# Designing a nanobody against inorganic pyrophosphatase

The target is inorganic pyrophosphatase from Pseudomonadota.

Target sequence: MSFAKVPAGKDAPNDIYVIVENPAKTPNTKYEVDKDMDCLIVDRFAPTMLSFPAHYGYINKTLGGDGDPVDAFVLTDINVVPGAVIRCKPIGMLVTEDESGMDEKLICVPHEKLDRRSAKFNDLDDVDDLFKAQLEHFYKHYKDLEEGKWVKISGWGNAAEAKEVIVKGIENYEG

Starting nanobody (both chains are numbered sequentially, with no antibody scheme): DVQLQASGGGSVQAGGSLRLSCVASQNVSNFKFVGWYRQVPGSQRERVALIISNYIAYAGSVEGRFTISRDNAKNSIYLQMNNLKPEDSAVYYCRAYKGKHYWGQGTQVTVSS

Folding the sequences together gives this model.
């Protein structure tokens, strides 16, 4: 399988593909797709015991505000392996700030063709308040043991704002 | 290879309308991304309107006044521009994506007050 060939979506921005680099609840290891080798590598062993509260990855063939592909979370209780490509719909986003600047991260659910329970999730207000709090807590603390690194949440965005981020990412992608 | 031919520019008074056309060398239904961009001398090209698959996005400054569309039978992409303002004066370019980005030559739009 080639990560480089994965399109941004079947019908972006409403119907997108997320390449999961780091599945939920997998501490200590941060995976990253290396674009030159077209494979999944270990980027680092994280000193924190905190883990991503949802599956985390990116939308290929997009260029985000930080010069990397647009990042995305996939909210599901179903396990996936690192490198899995999940067909999703965006329902919101969060904006983080770190030592390198501002970044947008999508909040997605699996596409309804994969999981009919996703039909109930269409906008940010459909995301559970505890999950939002868990994500805020995770970002506030997960780099605490890494010198000079930090993250904070600067804001939340709705589904329309998330789709605009995807559109801009596709628009700005040159390759 | 894809070739795009833009036309329909011209001069119009503020409040007027123009319709830009872009004829593609291939069926426009084959492009998941098509759009219109504009450029004022000394500035970067900026989005005016685009279609990605079934999704349409507009620049905030033109929303409600401009409409992008495509016509598969005529192999064309259109930009209907209504209620034109002097700040809409620019060279307008059509754009399509198929493996890489393709641009038409520009068509000048000039809006006088």
């Amino acid at each position: 399988m080639s990560f480089a060939k994965v399109p941004a979506g079947k019908d972006a921005p409403n119907d997108i593909y997320v390449i999961v680099e780091n599945p939920a609840k997998t501490p200590n290891t941060k995976y990253e797709v290396d674009k030159d080798m077209d494979c999944l590598i270990v980027d680092r062993f994280a000193p924190t015991m905190l883990s991503f509260p949802a599956h985390y990855g990116y939308i290929n063939k997009t260029l985000g505000g930080d010069g990397d592909p647009v990042d995305a979370f996939v909210l599901t209780d179903i396990n996936v392996v690192p490198g899995a490509v999940i067909r999703c719909k965006p329902i919101g986003m969060l904006v983080t700030e770190d030592e390198s600047g501002m970044d947008e991260k999508l909040i997605c659910v699996p596409h309804e063709k994969l999981d009919r329970r996703s039909a109930k999730f269409n906008d940010l207000d459909d995301v559970d308040d505890l999950f939002k709090a868990q994500l805020e807590h995770f970002y506030k603390h997960y780099k605490d043991l890494e010198e000079g690194k930090w993250v904070k949440i600067s804001g939340w965005g709705n589904a329309a704002e998330a789709k605009e981020v995807i559109v801009k990412g596709i628009e700005n992608y040159e390759g | 290879d894809v070739q795009l031919q833009a036309s329909g520019g011209g001069s119009v008074q503020a409040g007027g309308s123009l319709r830009l056309s872009c004829v593609a060398s291939q069926n426009v239904s084959n492009f998941k991304f098509v759009g219109w961009y504009r450029q004022v001398p000394g500035s970067q090209r900026e989005r005016v309107a685009l279609i990605i698959s079934n999704y349409i996005a507009y620049a905030g400054s033109v929303e409600g006044r401009f409409t992008i569309s495509r016509d598969n039978a005529k192999n064309s992409i259109y930009l209907q521009m209504n209620n034109l303002k002097p700040e809409d004066s620019a060279v307008y370019y059509c754009r399509a994506y198929k493996g890489k980005h393709y641009w038409g030559q520009g068509t000048q739009v000039t809006v006088s007050s």

All structures and outcomes here come from computer prediction, and none has been tested experimentally.

## Step 1: Lys32 to Arg, Leu50 to Ser

The starting design is our first reference, the best design so far. Its Lys32, in CDR1, grazes target Lys10, while Leu50, in CDR2, packs against Val167 and Glu171 on a target helix.

The variant is predicted to be a severely compromised binder, with no reliable docked structure, and is dropped. Serine may be too small and polar to cover Val167, though the arginine could also be responsible.

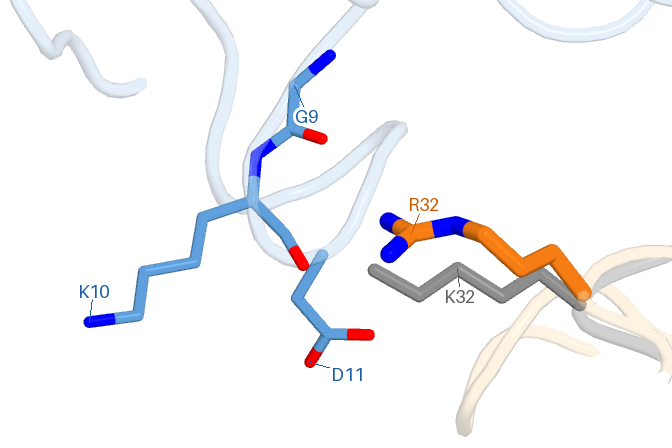
Lys32 to Arg overlaid on the reference pose near target Gly9, Lys10 and Asp11, with the old side chain gray, the new one orange and target residues blue. The close-ups each come from a single predicted structure, whose polar contacts are dashed; the text counts only contacts that most of the models share.

## Step 2: Asn54 to Ser

Asn54, in CDR2, hydrogen bonds to target Asp11 through both backbone and side chain.

The binder with Ser54 roughly matches the reference in predicted binding, so Asn stays. Serine makes the same kinds of bond, although neighboring Ser53 stops packing against Asp11. A hydroxyl seems to serve this carboxylate as well as an amide does.

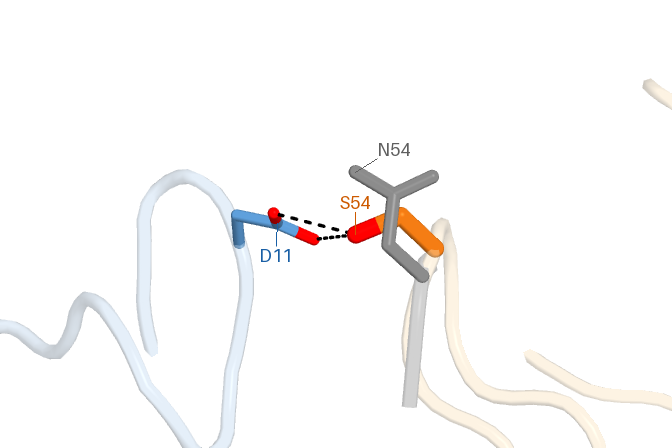
Asn54 to Ser beside target Asp11.

## Step 3: Ile52 to Tyr

Ile52, also in CDR2, rests on the target's hydrophobic Val167 and Ile170.

With the reference as the baseline, tyrosine sharply lowers predicted affinity, and Ile stays. The model cannot place the variant with confidence. A long, rigid ring with a polar tip probably fits poorly in a space suited to a compact aliphatic side chain.

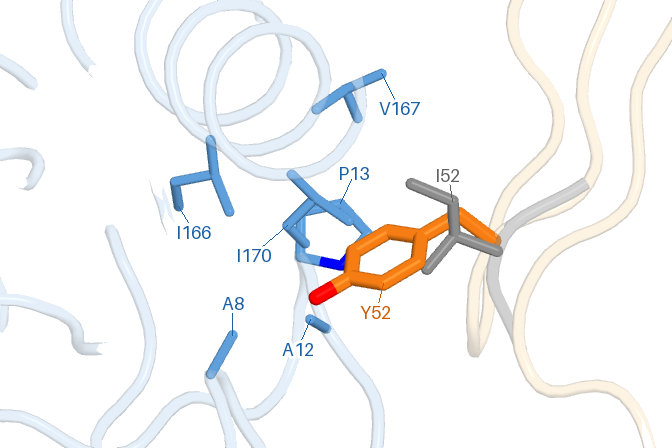
Ile52 to Tyr overlaid on the reference pose among target Ala8, Ala12, Pro13, Ile166, Val167 and Ile170.

## Step 4: Ser53 to Glu, Tyr97 to Lys

Ser53, in CDR2, hydrogen bonds to and packs against target Asp11. Tyr97, in CDR3, only brushes Gly175, the target's last residue.

This variant behaves as an improved binder in the model and becomes the reference. Lys97 hydrogen bonds to the backbone of target Ile170 and Tyr173. Elsewhere on the binder, Gly99 gains a backbone-to-backbone bond with Gly175 and His101 packs on Glu174, while Leu50 loses its contact with Glu171.

Lysine's flexible, positive side chain suits the carbonyls exposed where a helix ends. Glu53 looks less comfortable, since it puts a negative charge near Asp11. The new CDR3 contacts plausibly outweigh that repulsion, but the two substitutions are not tested separately.

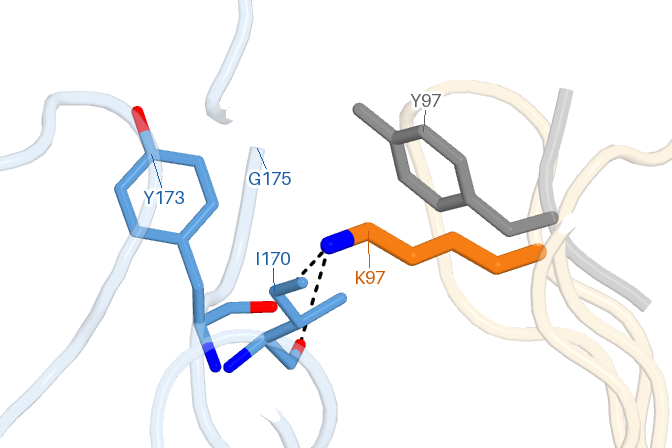
Tyr97 to Lys with target Ile170, Tyr173 and Gly175.

## Step 5: Ala57 to Leu, Lys97 to Phe

Ala57, in CDR2, has no lasting contact with the target. Lys97 bonds to the backbone of target Ile170 and Tyr173.

The binder with this pair is predicted to underperform the reference badly and is discarded. No dependable complex emerges. Phenylalanine cannot donate lysine's hydrogen bonds, which is a likely cost, and the larger Leu57 might also disturb CDR2.

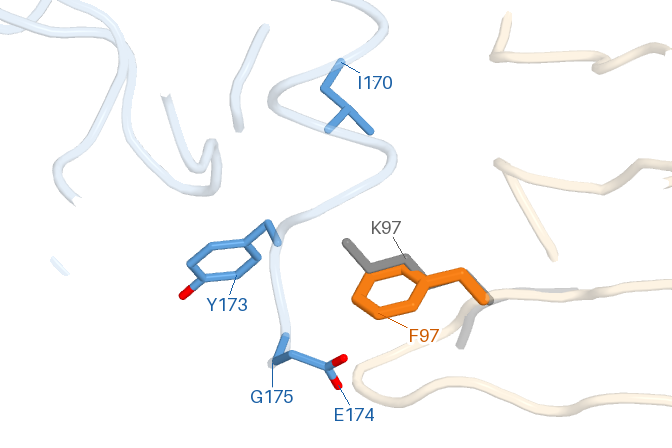
Lys97 to Phe overlaid on the reference pose near target Ile170, Tyr173, Glu174 and Gly175.

## Step 6: Lys100 to Gly

Lys100 sits in CDR3 without steadily touching the target.

The substitution keeps predicted affinity at about baseline and is not adopted. Glycine makes no steady contact either, so this side chain appears to contribute little.

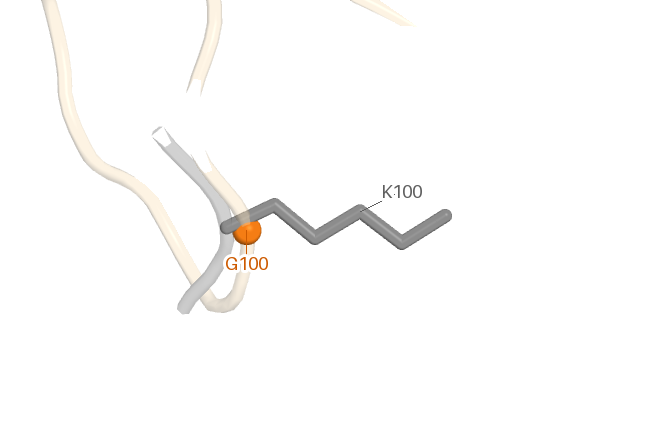
Lys100 to Gly, with no target residue close enough to draw.

## Step 7: Phe33 to Leu, Lys97 to Tyr

Phe33, in CDR1, packs against target Glu171, and Lys97 holds the backbone of target Ile170 and Tyr173.

The variant is modelled as a weaker binder, so the reference stands. Leu33 hardly reaches Glu171, Tyr97 only skims target Tyr173, Glu174 and Gly175, and the binder's Gly99 loses its backbone bond to Gly175. Both positions trade a definite contact for a marginal one, so either could account for the decline.

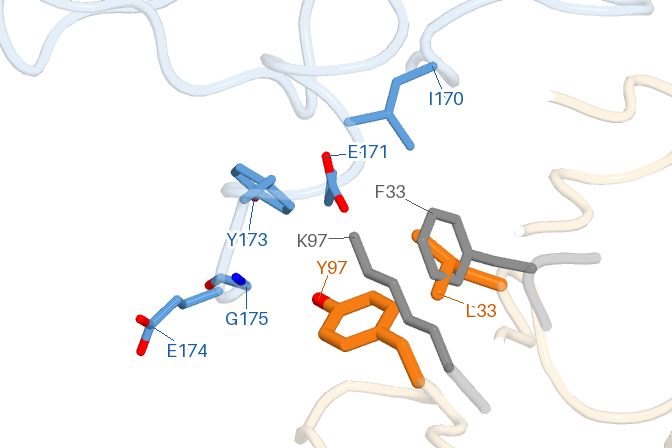
Lys97 to Tyr and Phe33 to Leu with target Ile170, Glu171, Tyr173, Glu174 and Gly175.

## Step 8: Ile52 to Leu

Ile52 lies against target Val167 and Ile170. Leucine has the same atoms but branches one carbon farther out.

The binder with Leu52 is predicted to outbind the reference and replaces it. Leucine packs on target Ala12 and Ile170, bridging a loop near the N-terminus and the final helix, and the binder's Asn54 now packs on Asp11. Together with the tyrosine result, this suggests a site that prefers a medium aliphatic side chain and is sensitive to its shape.

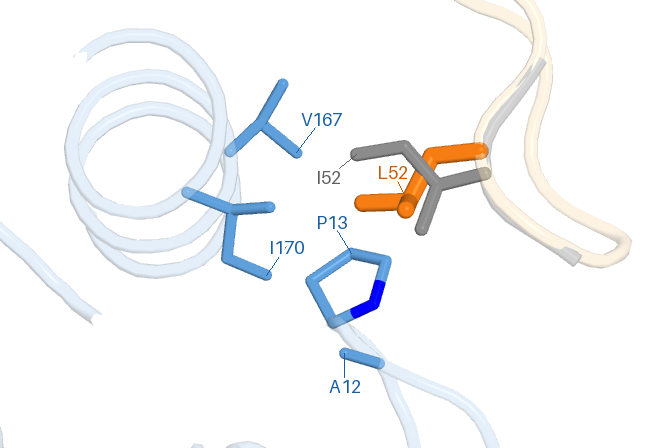
Ile52 to Leu among target Ala12, Pro13, Val167 and Ile170.

## Step 9: Asn54 to Ser

With Leu52 in place, Asn54 both hydrogen bonds to and packs against target Asp11.

Serine leaves computed affinity essentially at baseline, and Asn is retained. Ser54 bonds to Asp11 through backbone and side chain, which may offset the packing it gives up.

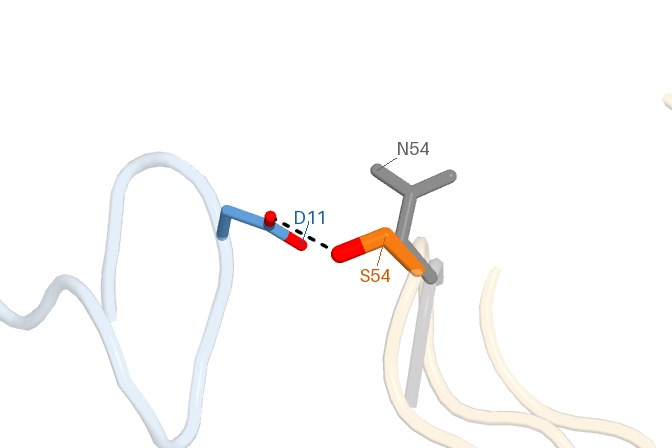
Asn54 to Ser next to target Asp11.

## Step 10: Glu53 to Ala, Tyr55 to Ser

In CDR2, Glu53 sits near the like-charged target Asp11, while Tyr55 packs on target Pro13 and Val167.

The variant comes out as a far poorer binder in the prediction, without a trustworthy pose, and is rejected. Removing a repulsive charge should do little harm, so suspicion falls on losing the tyrosine ring, which covers a nonpolar patch that serine cannot span. The paired change leaves that unproven.

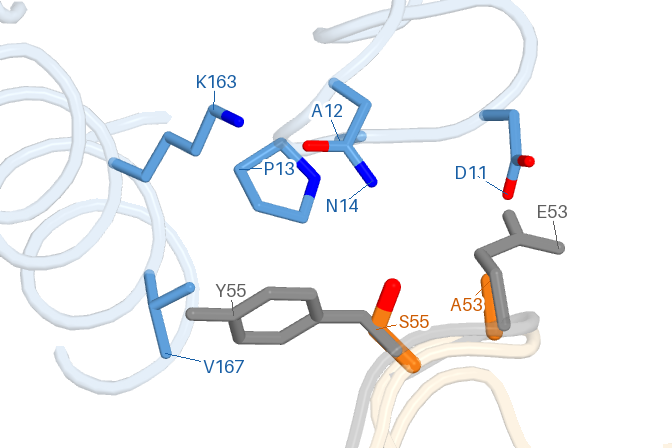
Tyr55 to Ser and Glu53 to Ala overlaid on the reference pose near target Asp11, Ala12, Pro13, Asn14, Lys163 and Val167.

## Step 11: Arg95 to His, Gly99 to Arg

Both positions are in CDR3. Arg95 forms a salt bridge with target Glu171 and hydrogen bonds to its backbone, while Gly99 bonds backbone to backbone with target Gly175.

The binder with these substitutions is expected to fall far short of the reference and is not kept. His95 scarcely touches Glu171, and Arg99 packs on Gly175 without the backbone bond. The binder's Phe33, Lys97 and His101 pick up packing on the target helix, but Tyr37 and Asn54 lose packing, and His101 loses a bond to the backbone of target Tyr173.

Histidine is shorter than arginine and mostly neutral, so the lost salt bridge is a likely cause, though Arg99 may contribute.

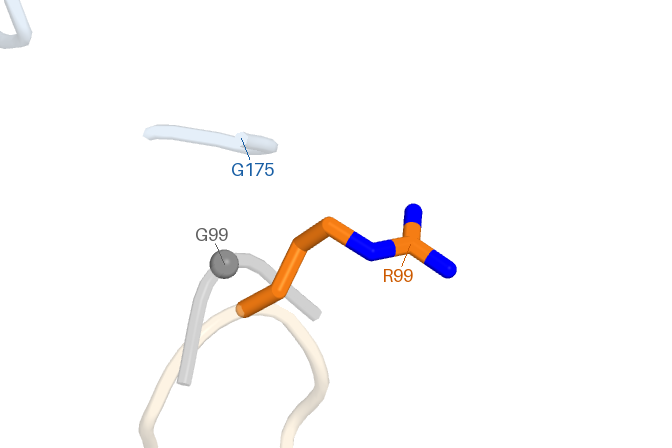
Gly99 to Arg beside target Gly175.

## Step 12: Lys32 to Val

In the current reference, Lys32 of CDR1 has no stable target contact.

Valine raises predicted affinity above the baseline, giving a new reference. Val32 itself only grazes target Ile170. Elsewhere, Leu50 regains packing on target Glu171 and Lys97 bonds to the backbone of target Gly175, while Gly99 loses its bond to Gly175 and His101 its packing on Glu174.

A nonpolar residue may sit better than a charged one near Ile170, but this mixed exchange of contacts does not clearly explain the gain.

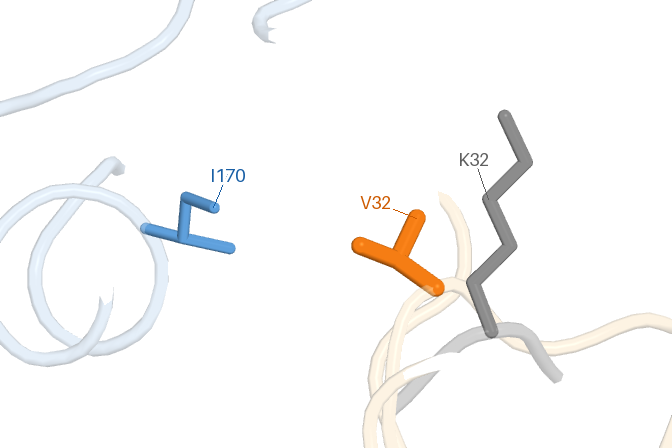
Lys32 to Val near target Ile170.

## Step 13: Phe33 to Val, His101 to Lys

Phe33 now packs against target Ile170 and Glu171. His101, in CDR3, hydrogen bonds to the backbone of target Tyr173.

The variant is predicted to be a much weaker binder, with no convincing bound arrangement, and is set aside. Valine offers far less packing surface than phenylalanine, and lysine may not reproduce histidine's bonding geometry. Their effects cannot be separated here.

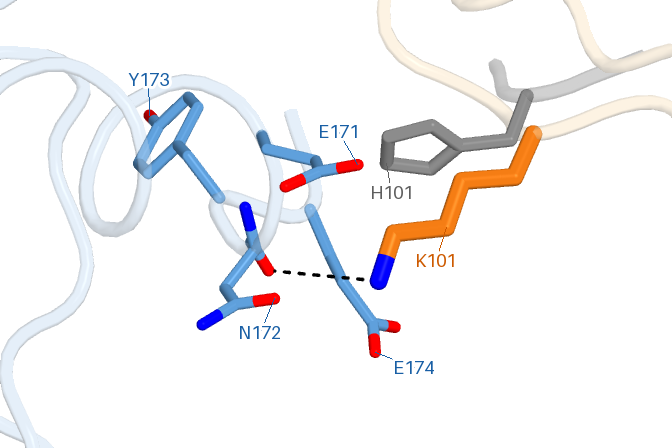
His101 to Lys near target Glu171, Asn172, Tyr173 and Glu174.

## Step 14: Val32 to Leu, Asn54 to Ser

Val32 lightly touches target Ile170, and Asn54 bonds to and packs on target Asp11.

The binder with both substitutions about matches the reference in the model, so neither is carried forward. Leu32 still just grazes Ile170, and Ser54 keeps hydrogen bonding to Asp11. Binder Leu52 and Glu53 gain packing on Ala12 and Asp11 respectively, while Lys97 loses its bond to Gly175. The extra carbon at position 32 seems to add little.

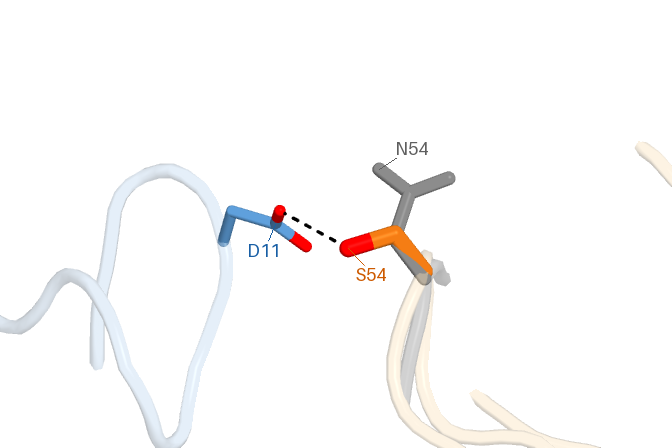
Asn54 to Ser alongside target Asp11.

## Step 15: Asn54 to Ser

Here Val32 stays, and only Asn54, the partner of target Asp11, changes.

Against the reference, predicted affinity is about unchanged, and Asn remains. Ser54 bonds to Asp11 through backbone and side chain, and binder Glu53 gains packing on the same residue. The two small polar side chains look interchangeable.

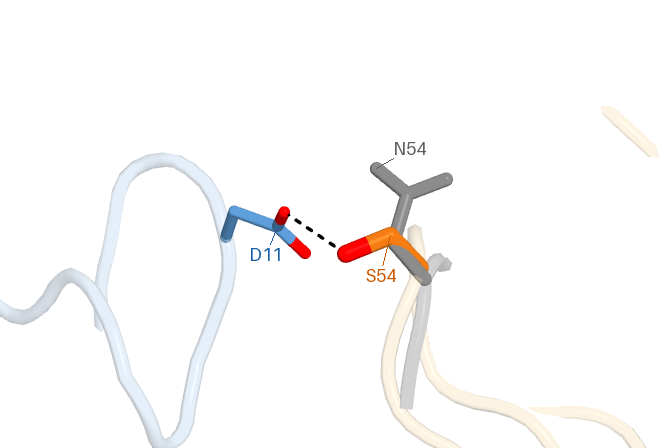
Asn54 to Ser at target Asp11.

## Step 16: Val34 to Met, Gly99 to Asp

Val34, in CDR1, makes no regular contact with the target, and Gly99 in CDR3 now only brushes target Gly175.

The variant is computed to be a better binder and becomes the reference. Met34 also stays off the target, while Asp99 grazes target Glu174 and Gly175. His101 regains packing on Glu174, but Leu50 loses contact with Val167, Leu52 with Ile170, and Lys97 with the backbone of Tyr173.

These contacts do not explain the improvement, especially with an aspartate placed near an acidic tail. Either substitution might act indirectly by adjusting loop shape.

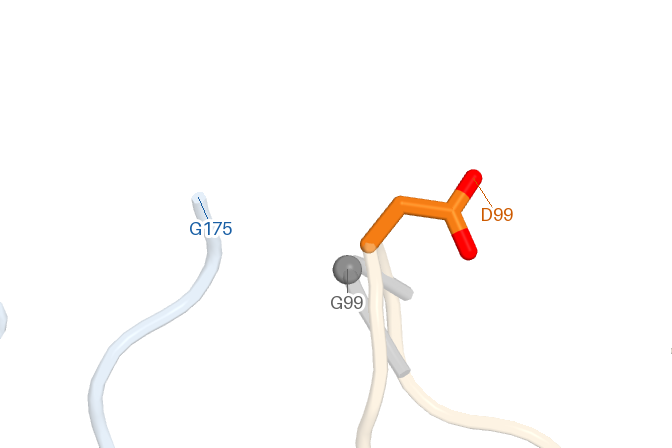
Gly99 to Asp near target Gly175.

## Step 17: Leu50 to His, Lys97 to Ile

Leu50 packs on target Glu171, and Lys97 hydrogen bonds to the backbone of target Gly175.

The binder with this pair is predicted to trail the reference by a wide margin and is discarded. Its docking is too uncertain to read contacts from. Histidine brings a polar ring to a packing site, and isoleucine cannot make lysine's bond, so either could be at fault.

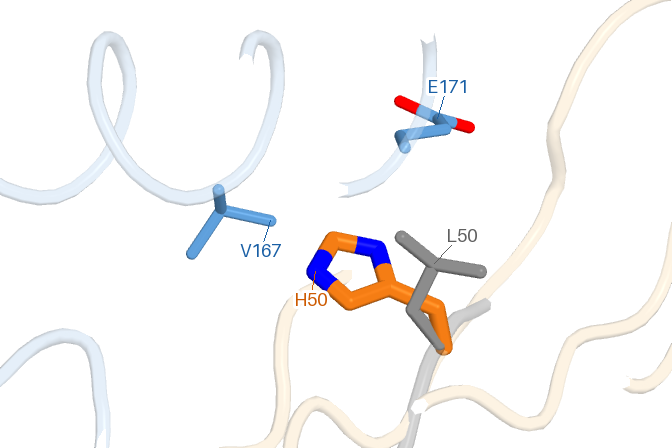
Leu50 to His overlaid on the reference pose near target Val167 and Glu171.

## Step 18: Phe33 to Met

Phe33 lies against target Ile170 and Glu171.

Relative to the reference, methionine lowers predicted affinity, so Phe stays. Met33 packs on the same residues, which suggests that the quality of the packing matters. A flat, rigid ring probably covers this surface better than a flexible chain, consistent with the earlier variants carrying Leu or Val.

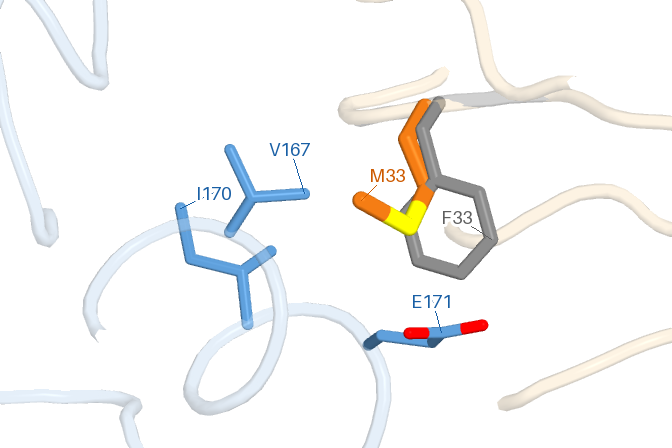
Phe33 to Met with target Val167, Ile170 and Glu171.

## The final design

The best design is the one from step 16. It carries Val32, Met34, Leu52, Glu53, Lys97 and Asp99, has a confidently modelled interface, and is predicted to bind far better than the start.

Final sequence: DVQLQASGGGSVQAGGSLRLSCVASQNVSNFVFMGWYRQVPGSQRERVALILENYIAYAGSVEGRFTISRDNAKNSIYLQMNNLKPEDSAVYYCRAKKDKHYWGQGTQVTVSS

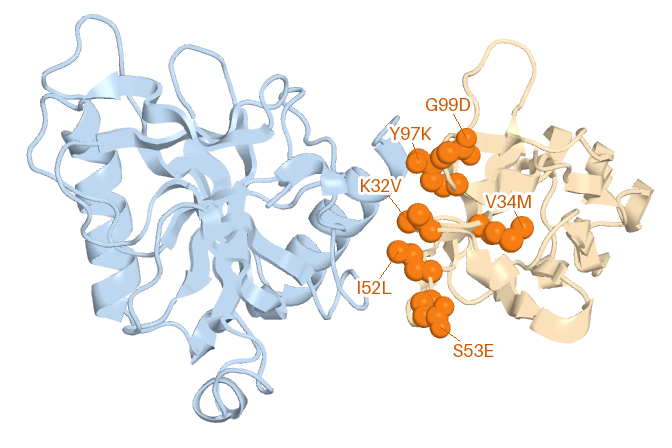
The final complex, with the target pale blue, the binder pale orange and side chains that differ from the start as orange spheres.

## What this target wants

The predictions favor a binder that surrounds target Glu171 with charged and hydrogen-bonding partners. Arg95 bonds to its backbone, framework Tyr37 hydrogen bonds to it, and framework Arg47 forms salt bridges with both Glu171 and Glu164. The framework pair is never varied, so its importance is inferred from contacts alone.

Around that center, the predictions favor nonpolar cover: aromatic Phe33 on target Ile170 and Glu171, Leu50 on Glu171, and aromatic Tyr55 across Pro13, Lys163 and Val167. Leucine is preferred at binder position 52 and valine over lysine at 32, although neither is a main contact in the final model.

At the edges, they favor hydrogen bond donors. Lys97 and His101 hold the backbone of the target's tail at Gly175 and Tyr173, and either Asn or Ser at position 54 serves target Asp11. Binder position 100 appears tolerant.

The clearest things to avoid are tyrosine at 52 and methionine at 33, each tested alone. Paired substitutions also argue, less directly, against polar residues at 50, a small residue at 55, shortening Arg95, and replacing Lys97 with a hydrophobic or aromatic side chain.